The target is a GIY-YIG nuclease family protein from Bacteroidota.

Target sequence: MYFAYVIQCINFPDYFYKGHCENLEVRLKQHNSLKTKSNKHYAPFRIVYFEPFDTRDQAILKEKYWKTGAGRRYLQKILITVP

Starting antibody Fv: VH: QVQLQQSGPELVRPGASVKMSCKASGYTFTDHLMHWVKQRPGQALEWIGMIDPEDGQITLNQKFRGKATLNVDKSSNTAYMQLSSLTSEDSAVYYCARLRIGFDYWGQGTTLTVSS VL: DIQMTQSPASLSASVGETVTITCRASENNPILFTWYQQKQGKSPQLLVYNGDILAEGVPSRFSGSGSGTQFSLKINSLQPEDFGGYFCQHMYGGVFTFGGGTKLEVK

Predicted starting complex, target first:
Amino acid sequence: MYFAYVIQCINFPDYFYKGHCENLEVRLKQHNSLKTKSNKHYAPFRIVYFEPFDTRDQAILKEKYWKTGAGRRYLQKILITVP
Amino acid sequence: QVQLQQSGPELVRPGASVKMSCKASGYTFTDHLMHWVKQRPGQALEWIGMIDPEDGQITLNQKFRGKATLNVDKSSNTAYMQLSSLTSEDSAVYYCARLRIGFDYWGQGTTLTVSS
Amino acid sequence: DIQMTQSPASLSASVGETVTITCRASENNPILFTWYQQKQGKSPQLLVYNGDILAEGVPSRFSGSGSGTQFSLKINSLQPEDFGGYFCQHMYGGVFTFGGGTKLEVK
Repeated sequence: MYFAYVIQCINFPDYFYKGHCENLEVRLKQHNSLKTKSNKHYAPFRIVYFEPFDTRDQAILKEKYWKTGAGRRYLQKILITVP
Repeated sequence: QVQLQQSGPELVRPGASVKMSCKASGYTFTDHLMHWVKQRPGQALEWIGMIDPEDGQITLNQKFRGKATLNVDKSSNTAYMQLSSLTSEDSAVYYCARLRIGFDYWGQGTTLTVSS
Repeated sequence: DIQMTQSPASLSASVGETVTITCRASENNPILFTWYQQKQGKSPQLLVYNGDILAEGVPSRFSGSGSGTQFSLKINSLQPEDFGGYFCQHMYGGVFTFGGGTKLEVK
């Protein structure tokens, strides 16, 4: 089981990070332990959205979609109901 | 004023397919996800799936894969759901609902009766 | 899949009483519960979103509360128009799930 996910910075609520993983809790712990170079200045984070997939390639494709303009607008539409 | 107007009741035989519609007005159709919900008489609400009208991207409840097909027509602000291989278990009221701050607007429902 | 338990399934109460309806999800995820009212033969109507925010026009006698996997809807001082069906809803992994419903009937 693989996941595409979105995490939100707790202290800067307009900052979001998009990724993929095999274990959501382990990956969130890595982000919150300052071990991820790209976003360590924004910890702590919370998971605000994710989707499960059967394959890693499917999760990667969804992550790539969310990084496009259309994908970003999709996330805005679905995240408005999740703080 | 936001309104979701659904197509009229359907009476069909087992094994057939049916297509129902949900016409949106009073808002920008592509700004909000459109959802579909099933309710059998006296039963709970059951989420079927959603479609992003902007690009047609669909997410379905796994239970409805192979049963439901979702589409939109942006030019008429209309969402469609097709149900295939109908059985008596498909007899229900079907709603469309807009996602914004929850499902804040619902259609009036389309009653589907599958009868031999 | 997420299992949702809504309780009670059926509840009898008198006008003026206070009642509480509870939903529990089987998974601890980014979950906020949404509540709907459904009168007999009508479409559902939004009551509470994001766990505790009243939809526009909803009387203040309704309130939502809870956190994590458990949320409640409270109706203070029931009015005649409050009898009917109630459903919770949440999202998990892009999938929306409704609770089994509560039928609130006059005693």

All structures and binding effects here are computed rather than measured, so experiments could tell a different story.

Start with heavy D52F (numbering is sequential along each chain). This CDR-H2 aspartate rests against target K77 and forms a salt bridge with it. In the D52F variant, predicted recognition of the target is far poorer than in the starting design, which remains the template, meaning the best design so far. The antibody docks differently, with the phenylalanine against target Y74. An aromatic contact apparently cannot make up for leaving the lysine without this polar partner.

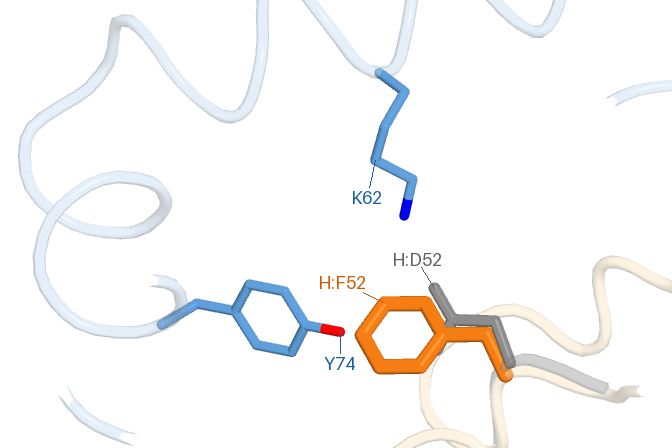
Heavy D52F near target K62 and Y74, with the old binder laid onto the new pose, the old side chain gray, the new one orange and target residues blue. In every panel, a dashed line is a polar contact in that particular model; the text counts only contacts that most of the models share.

Heavy I101K changes a CDR-H3 isoleucine that only grazes target T81. The I101K variant is predicted to bind the target better, and it becomes the template. The lysine just brushes target I80, so the contacts don't explain the gain. Possibly a flexible, charged side chain suits the edge of the interface better than a hydrophobic one with little to bury itself against.

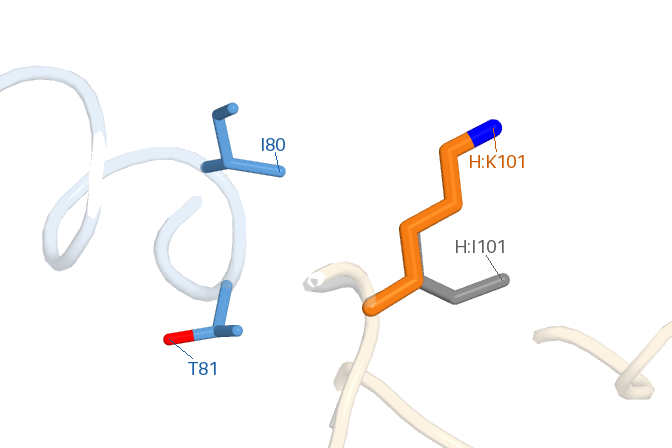
Heavy I101K beside target I80 and T81.

Light G93T adds a side chain in CDR-L3, where the glycine lightly touches target F50, E51 and P52. Honestly, the G93T mutant looks like a big step backward in the model. The threonine sits against target F50, and heavy Q57 picks up target Y74, so lost contacts are not the explanation. Glycine allows close approaches and backbone angles that other residues find costly, and this loop may need either.

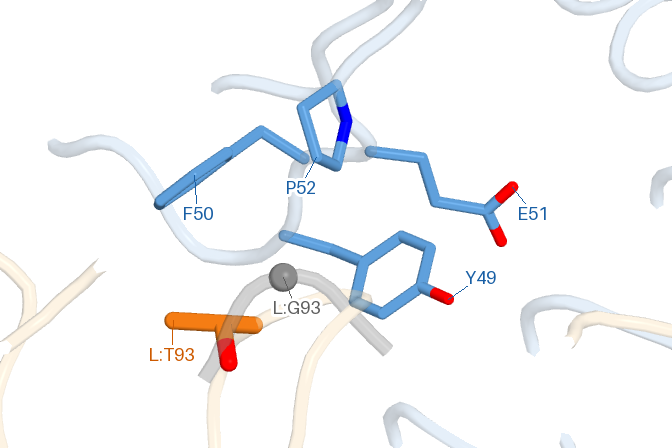
Light G93T alongside target Y49, F50, E51 and P52.

Heavy D52N keeps the aspartate's shape but removes the charge that pairs with target K77. In the D52N variant, modelled recognition is about equal to that of the template, so the mutation is not carried forward. The asparagine hydrogen-bonds to target Y65 and K77 and leans on Y74. Elsewhere, heavy D55 settles against target Y65 and heavy T59 hydrogen-bonds to target K62 and Y74, while light F96 loses target I78. Hydrogen bonds seem able to stand in for the salt bridge.

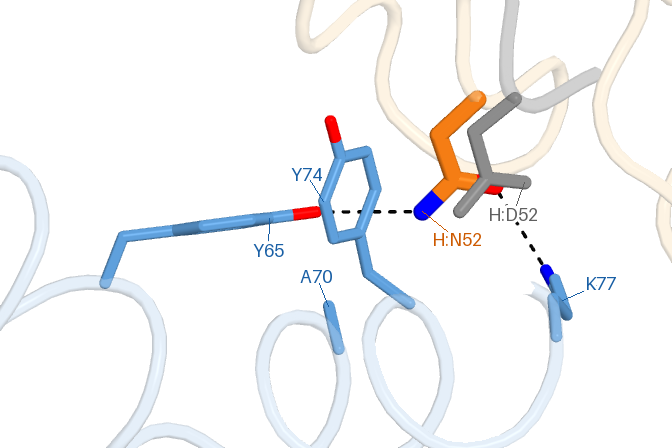
Heavy D52N among target Y65, A70, Y74 and K77.

Light G93D puts an acid where the glycine skims target F50, E51 and P52. The D93 variant is expected to bind the target far worse. No reliable bound structure emerges, so there are no new contacts to read. Repulsion from target E51 could contribute, but neutral threonine also fares badly, which points toward the loss of glycine itself.

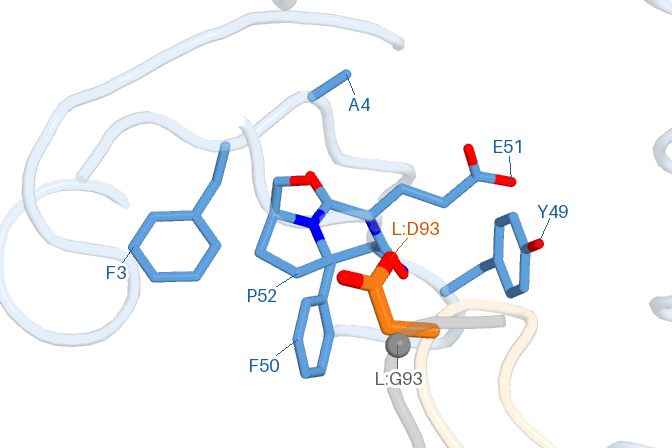
Light G93D laid onto the template's pose, near target Y49, F50, E51 and P52.

Light L32M replaces a CDR-L1 leucine in faint contact with target T81. The L32M mutant looks like a wash in the predictions, and the template keeps its leucine. Methionine reaches target I80, but trading one medium-sized hydrophobic residue for another presumably changes little overall.

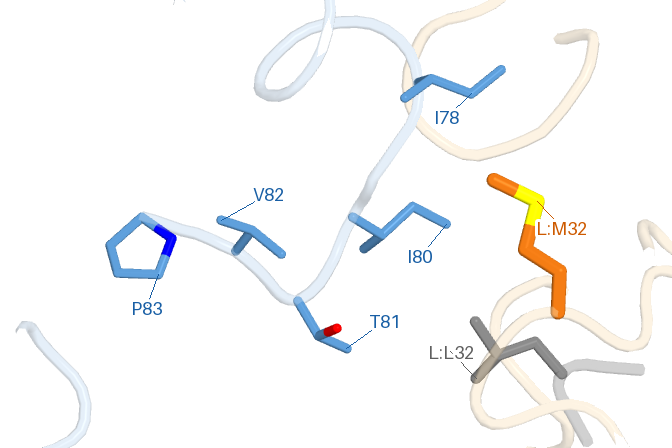
Light L32M with target I78, I80, T81 and V82.

Heavy D52V swaps the salt-bridge partner of target K77 for a small, branched hydrocarbon. In the D52V variant, computed recognition is far poorer than in the template. The antibody cannot be placed with confidence. Unlike aspartate and asparagine, valine offers the lysine's amino group neither a charge nor a side-chain hydrogen bond, which is the likely problem.

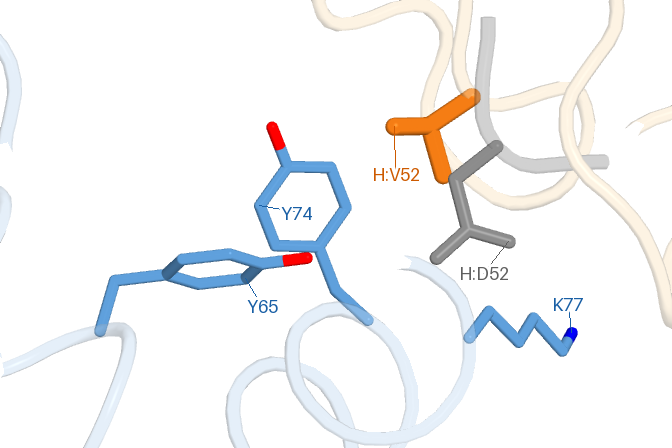
Heavy D52V with target Y65, Y74 and K77.

Heavy L33F+D52K+R100H changes all three heavy CDRs. In the template, heavy L33 lies against target Y74, K77 and I78, heavy D52 pairs with target K77, and heavy R100 has no stable target contact. This variant is predicted to bind worse. The pose shifts: heavy F33 lands on target E51 and P52, heavy K52 forms a salt bridge with target E51 but sits near the like-charged target K62, and heavy H100 hydrogen-bonds to the backbone of target I78. Reversing the charge opposite target K77 may drive the move, though the three effects cannot be separated.

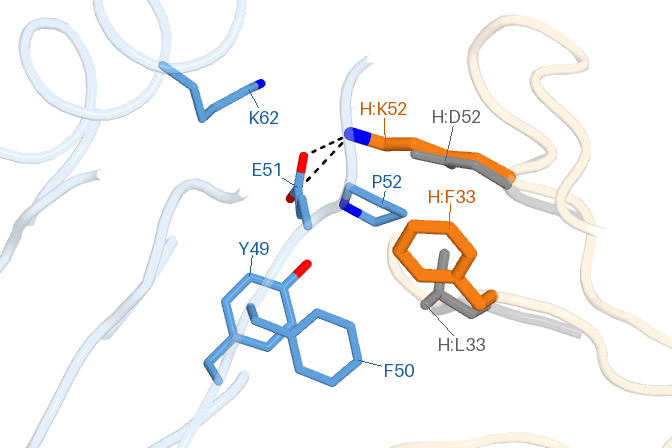
Heavy L33F and D52K near target E51, P52 and K62, with the old binder laid onto the new pose.

Next comes heavy R100T + heavy G102S + light Y92R. Neither heavy residue holds a steady target contact, while light Y92 rests on target F50. This mutant looks like a step backward in the model. Heavy T100 grazes target K77 through I80, heavy S102 stays out of contact, and light R92 still lies on target F50. Arginine may be a poorer partner for that ring than tyrosine, or the CDR-H3 mutations may disturb their loop.

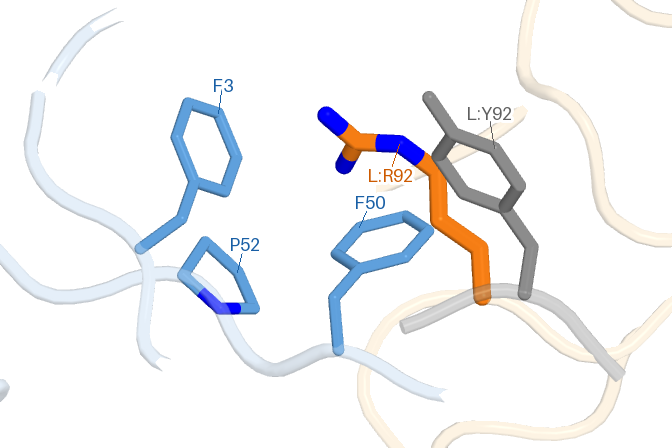
Light Y92R with target F3, F50 and P52.

Light L32D puts a charge in place of the leucine that brushes target T81. In the L32D variant, predicted recognition is far poorer than in the template. The aspartate finds no lasting contact with the target. Since methionine is tolerated, the position seems to want a nonpolar side chain, and a carboxylate would be costly to strip of water near the target's largely hydrophobic tail.

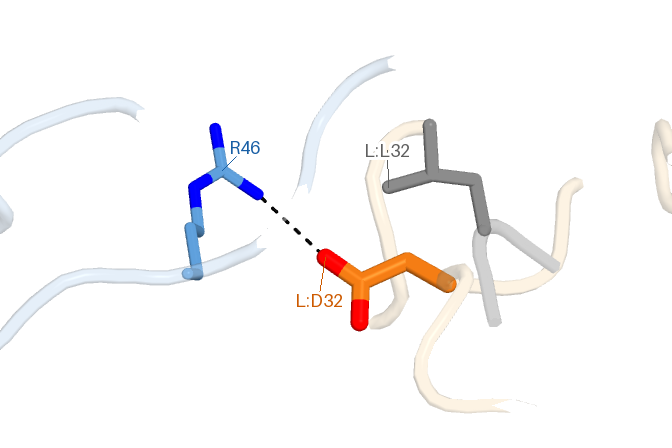
Light L32D and target R46, with the old binder laid onto the new pose.

Heavy D52I places isoleucine where the aspartate pairs with target K77. The D52I variant is computed to bind the target far worse. As with valine, no trustworthy docking results. The extra carbon does not help, which supports the idea that polarity matters more here than filling space.

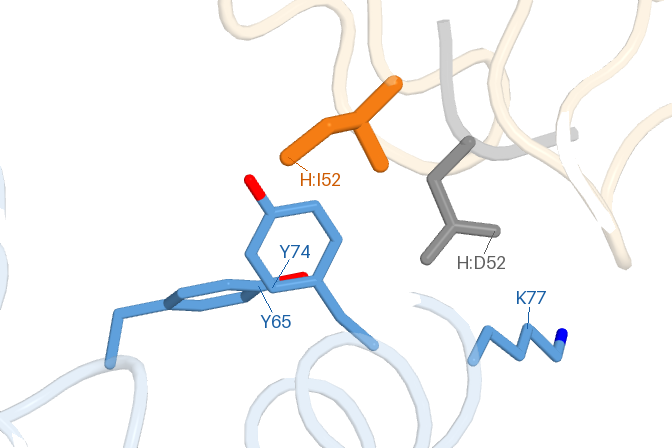
Heavy D52I with target Y65, Y74 and K77.

Heavy D52L + heavy L99Y + light Y92T alters residues that contact target K77, I78 and F50, respectively. Honestly, the predictions make this mutant look like a step backward. Heavy L52 lies against target Y74 and K77 without a salt bridge, heavy Y99 keeps target I78, and light T92 hardly reaches target F50. Heavy Q57 and T59 gain contacts with target Y74, and light G94 makes a backbone hydrogen bond with target F50. However, heavy T30 loses its backbone hydrogen bond to target K77, and light F96 leaves target I78. The losses plausibly outweigh the gains, but no single mutation can be blamed.

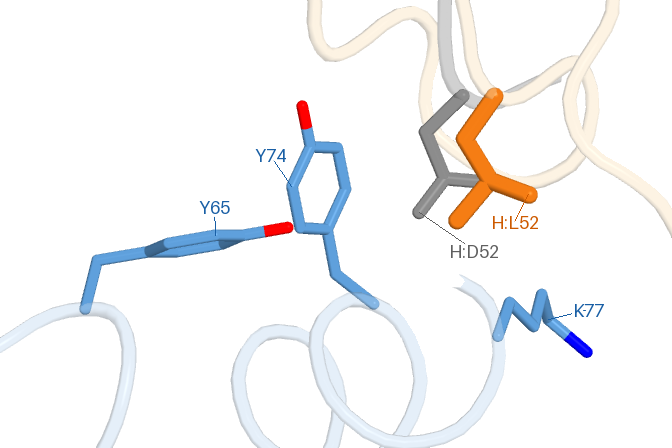
Heavy D52L with target Y65, Y74 and K77.

Heavy R100T now appears alone, removing an arginine with no consistent target contact. In the R100T variant, modelled recognition is poorer than in the template. The threonine merely skims target I80, so the contacts say little; the arginine may support the shape of CDR-H3 or the local charge balance. This mutation could also account for some of the loss in the earlier triple mutant that contains it.

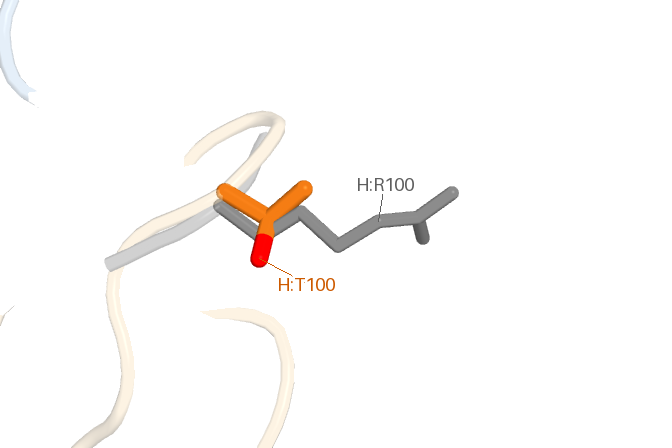
Heavy R100T, with no target residue close enough to draw.

In heavy L99F + light Y92L + light G94P, the original leucine rests on target I78, the tyrosine rests on target F50, and the glycine brushes target Y49 and F50. This variant is expected to bind worse. Heavy F99 spans target I78 and I80, light L92 keeps target F50, light P94 meets target E51, and light M91 adds target I80. Meanwhile, heavy L33 loses target Y74, and heavy D55 loses a hydrogen bond to target Y65. Together, the mutations may buy packing on one side at the expense of the heavy chain's hold on the target's helices.

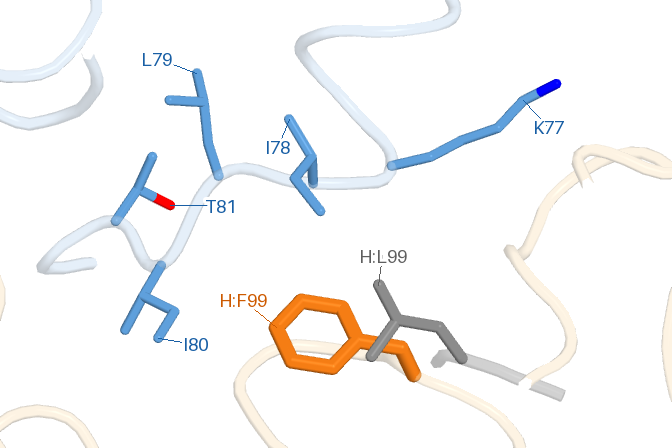
Heavy L99F beside target K77 through T81.

Heavy K101L + light L32F + light G93K changes three residues with only glancing contacts: to target I80, to target T81, and to target F50 through P52, respectively. In the model, this mutant looks like a large step backward. It yields no dependable pose. Losing light G93 is a reasonable suspect given the single mutants there, but the beneficial heavy K101 is also gone, and light L32F is never tested alone.

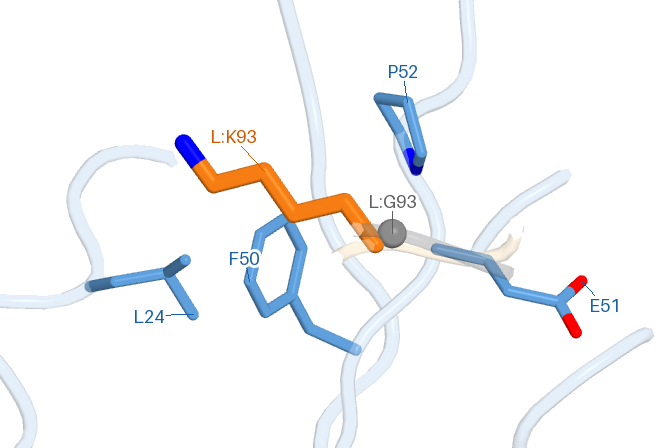
Light G93K laid onto the template's pose, near target L24, F50, E51 and P52.

Light F33L+D52Y+F96Y involves the light chain's own D52, in CDR-L2. Neither it nor light F33 steadily touches the target, while light F96 sits against target I78. In this variant, predicted recognition is improved over the template, and all three mutations are carried forward. Light L33 and Y52 remain out of contact, and light Y96 only grazes target I78. The gains appear on the other chain: heavy Q57 lies against target Y74, heavy T59 hydrogen-bonds to it, and heavy K101 settles on target T81, although heavy L99 loses target I78. The benefit may be indirect, through how the loops or the two domains sit together, and it cannot be assigned to one mutation.

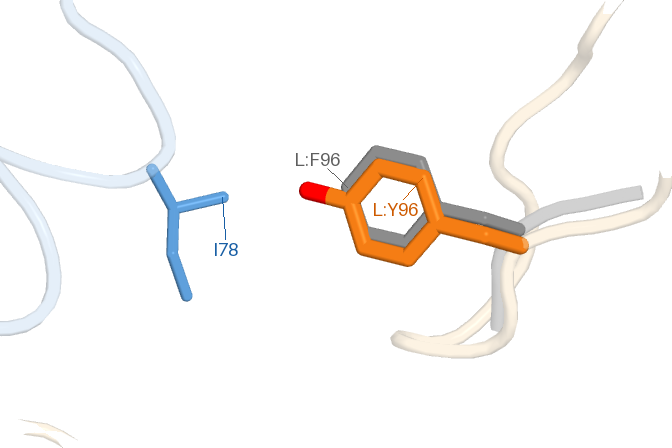
Light F96Y beside target I78.

On this new template, light G93W puts the largest side chain where the glycine lightly touches target F50, E51 and P52. The G93W variant is predicted to bind the target far worse. The tryptophan lies on target F50 and light N50 reaches target P83, but heavy K101 and light Y49 both lose target T81. Polar, acidic and aromatic replacements all fare badly, suggesting that the position needs glycine's small size or backbone freedom.

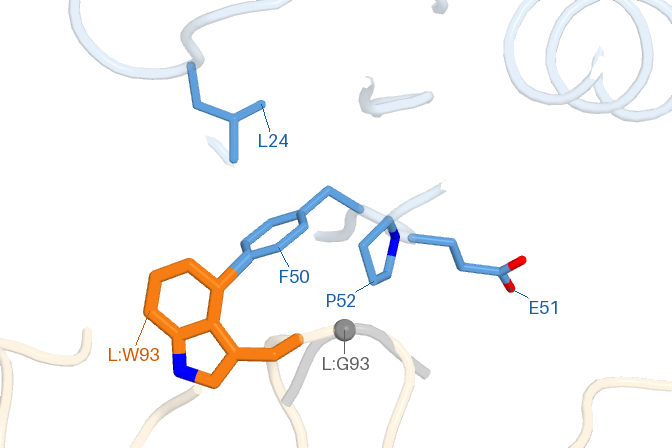
Light G93W with target L24, F50, E51 and P52.

Light G94F changes the neighboring glycine, which skims target Y49, F50 and E51. Honestly, the G94F mutant looks like a step backward in the predictions. The phenylalanine contacts target Y49, E51 and P52, and its backbone hydrogen-bonds to that of target F50. Light P30 gains target R46, and light M91 moves from target Y49 to I78. Once again, heavy K101 and light Y49 lose target T81, so added bulk in CDR-L3 may tip the antibody away from the target's tail.

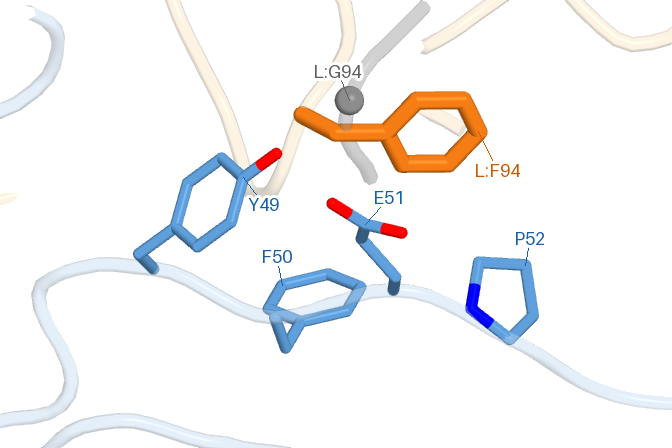
Light G94F alongside target Y49, F50, E51 and P52.

The best design overall carries heavy I101K and light F33L+D52Y+F96Y. It is predicted to bind far better than the starting antibody, with moderate confidence in the modelled interface.

Final sequence: VH: QVQLQQSGPELVRPGASVKMSCKASGYTFTDHLMHWVKQRPGQALEWIGMIDPEDGQITLNQKFRGKATLNVDKSSNTAYMQLSSLTSEDSAVYYCARLRKGFDYWGQGTTLTVSS VL: DIQMTQSPASLSASVGETVTITCRASENNPILLTWYQQKQGKSPQLLVYNGYILAEGVPSRFSGSGSGTQFSLKINSLQPEDFGGYFCQHMYGGVYTFGGGTKLEVK

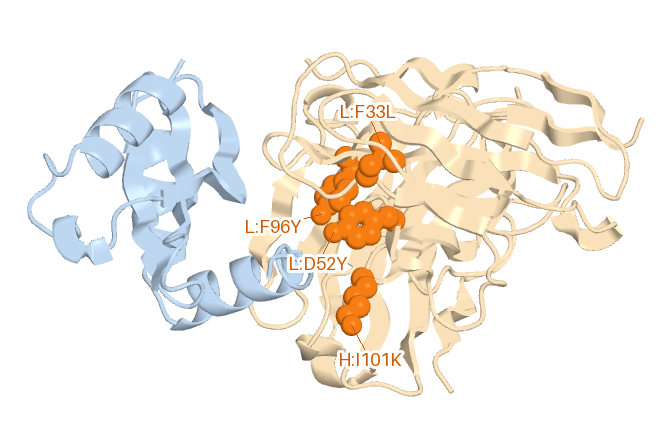
The whole final complex, with the target pale blue, the binder pale orange and side chains that differ from the start as orange spheres.

For this target, the predictions favor a polar CDR-H2 facing the helices. Heavy D52 and E54 form salt bridges with target K77, heavy E54 also pairs with target R73, and the backbone of heavy T30 hydrogen-bonds to target K77. Heavy position 52 does best with a small polar side chain, aspartate or asparagine. Nearby, heavy D55, Q57 and T59 engage target Y65 and Y74, while heavy L33 supplies hydrophobic packing against target Y74, K77 and I78.

Along the target's strand, the favored arrangement is nonpolar light M91 on target Y49 and aromatic light Y92 on target F50, followed by glycines at light 93 and 94. At the tail, heavy K101 and light Y49 meet target T81. The models also prefer leucine or methionine at light 32, arginine over threonine at heavy 100, and light L33, Y52 and Y96 as a set. They argue against hydrophobic residues at heavy 52, an acid at light 32, any of the tested side chains at light 93, and bulk at light 94, even where the mutation adds contacts of its own.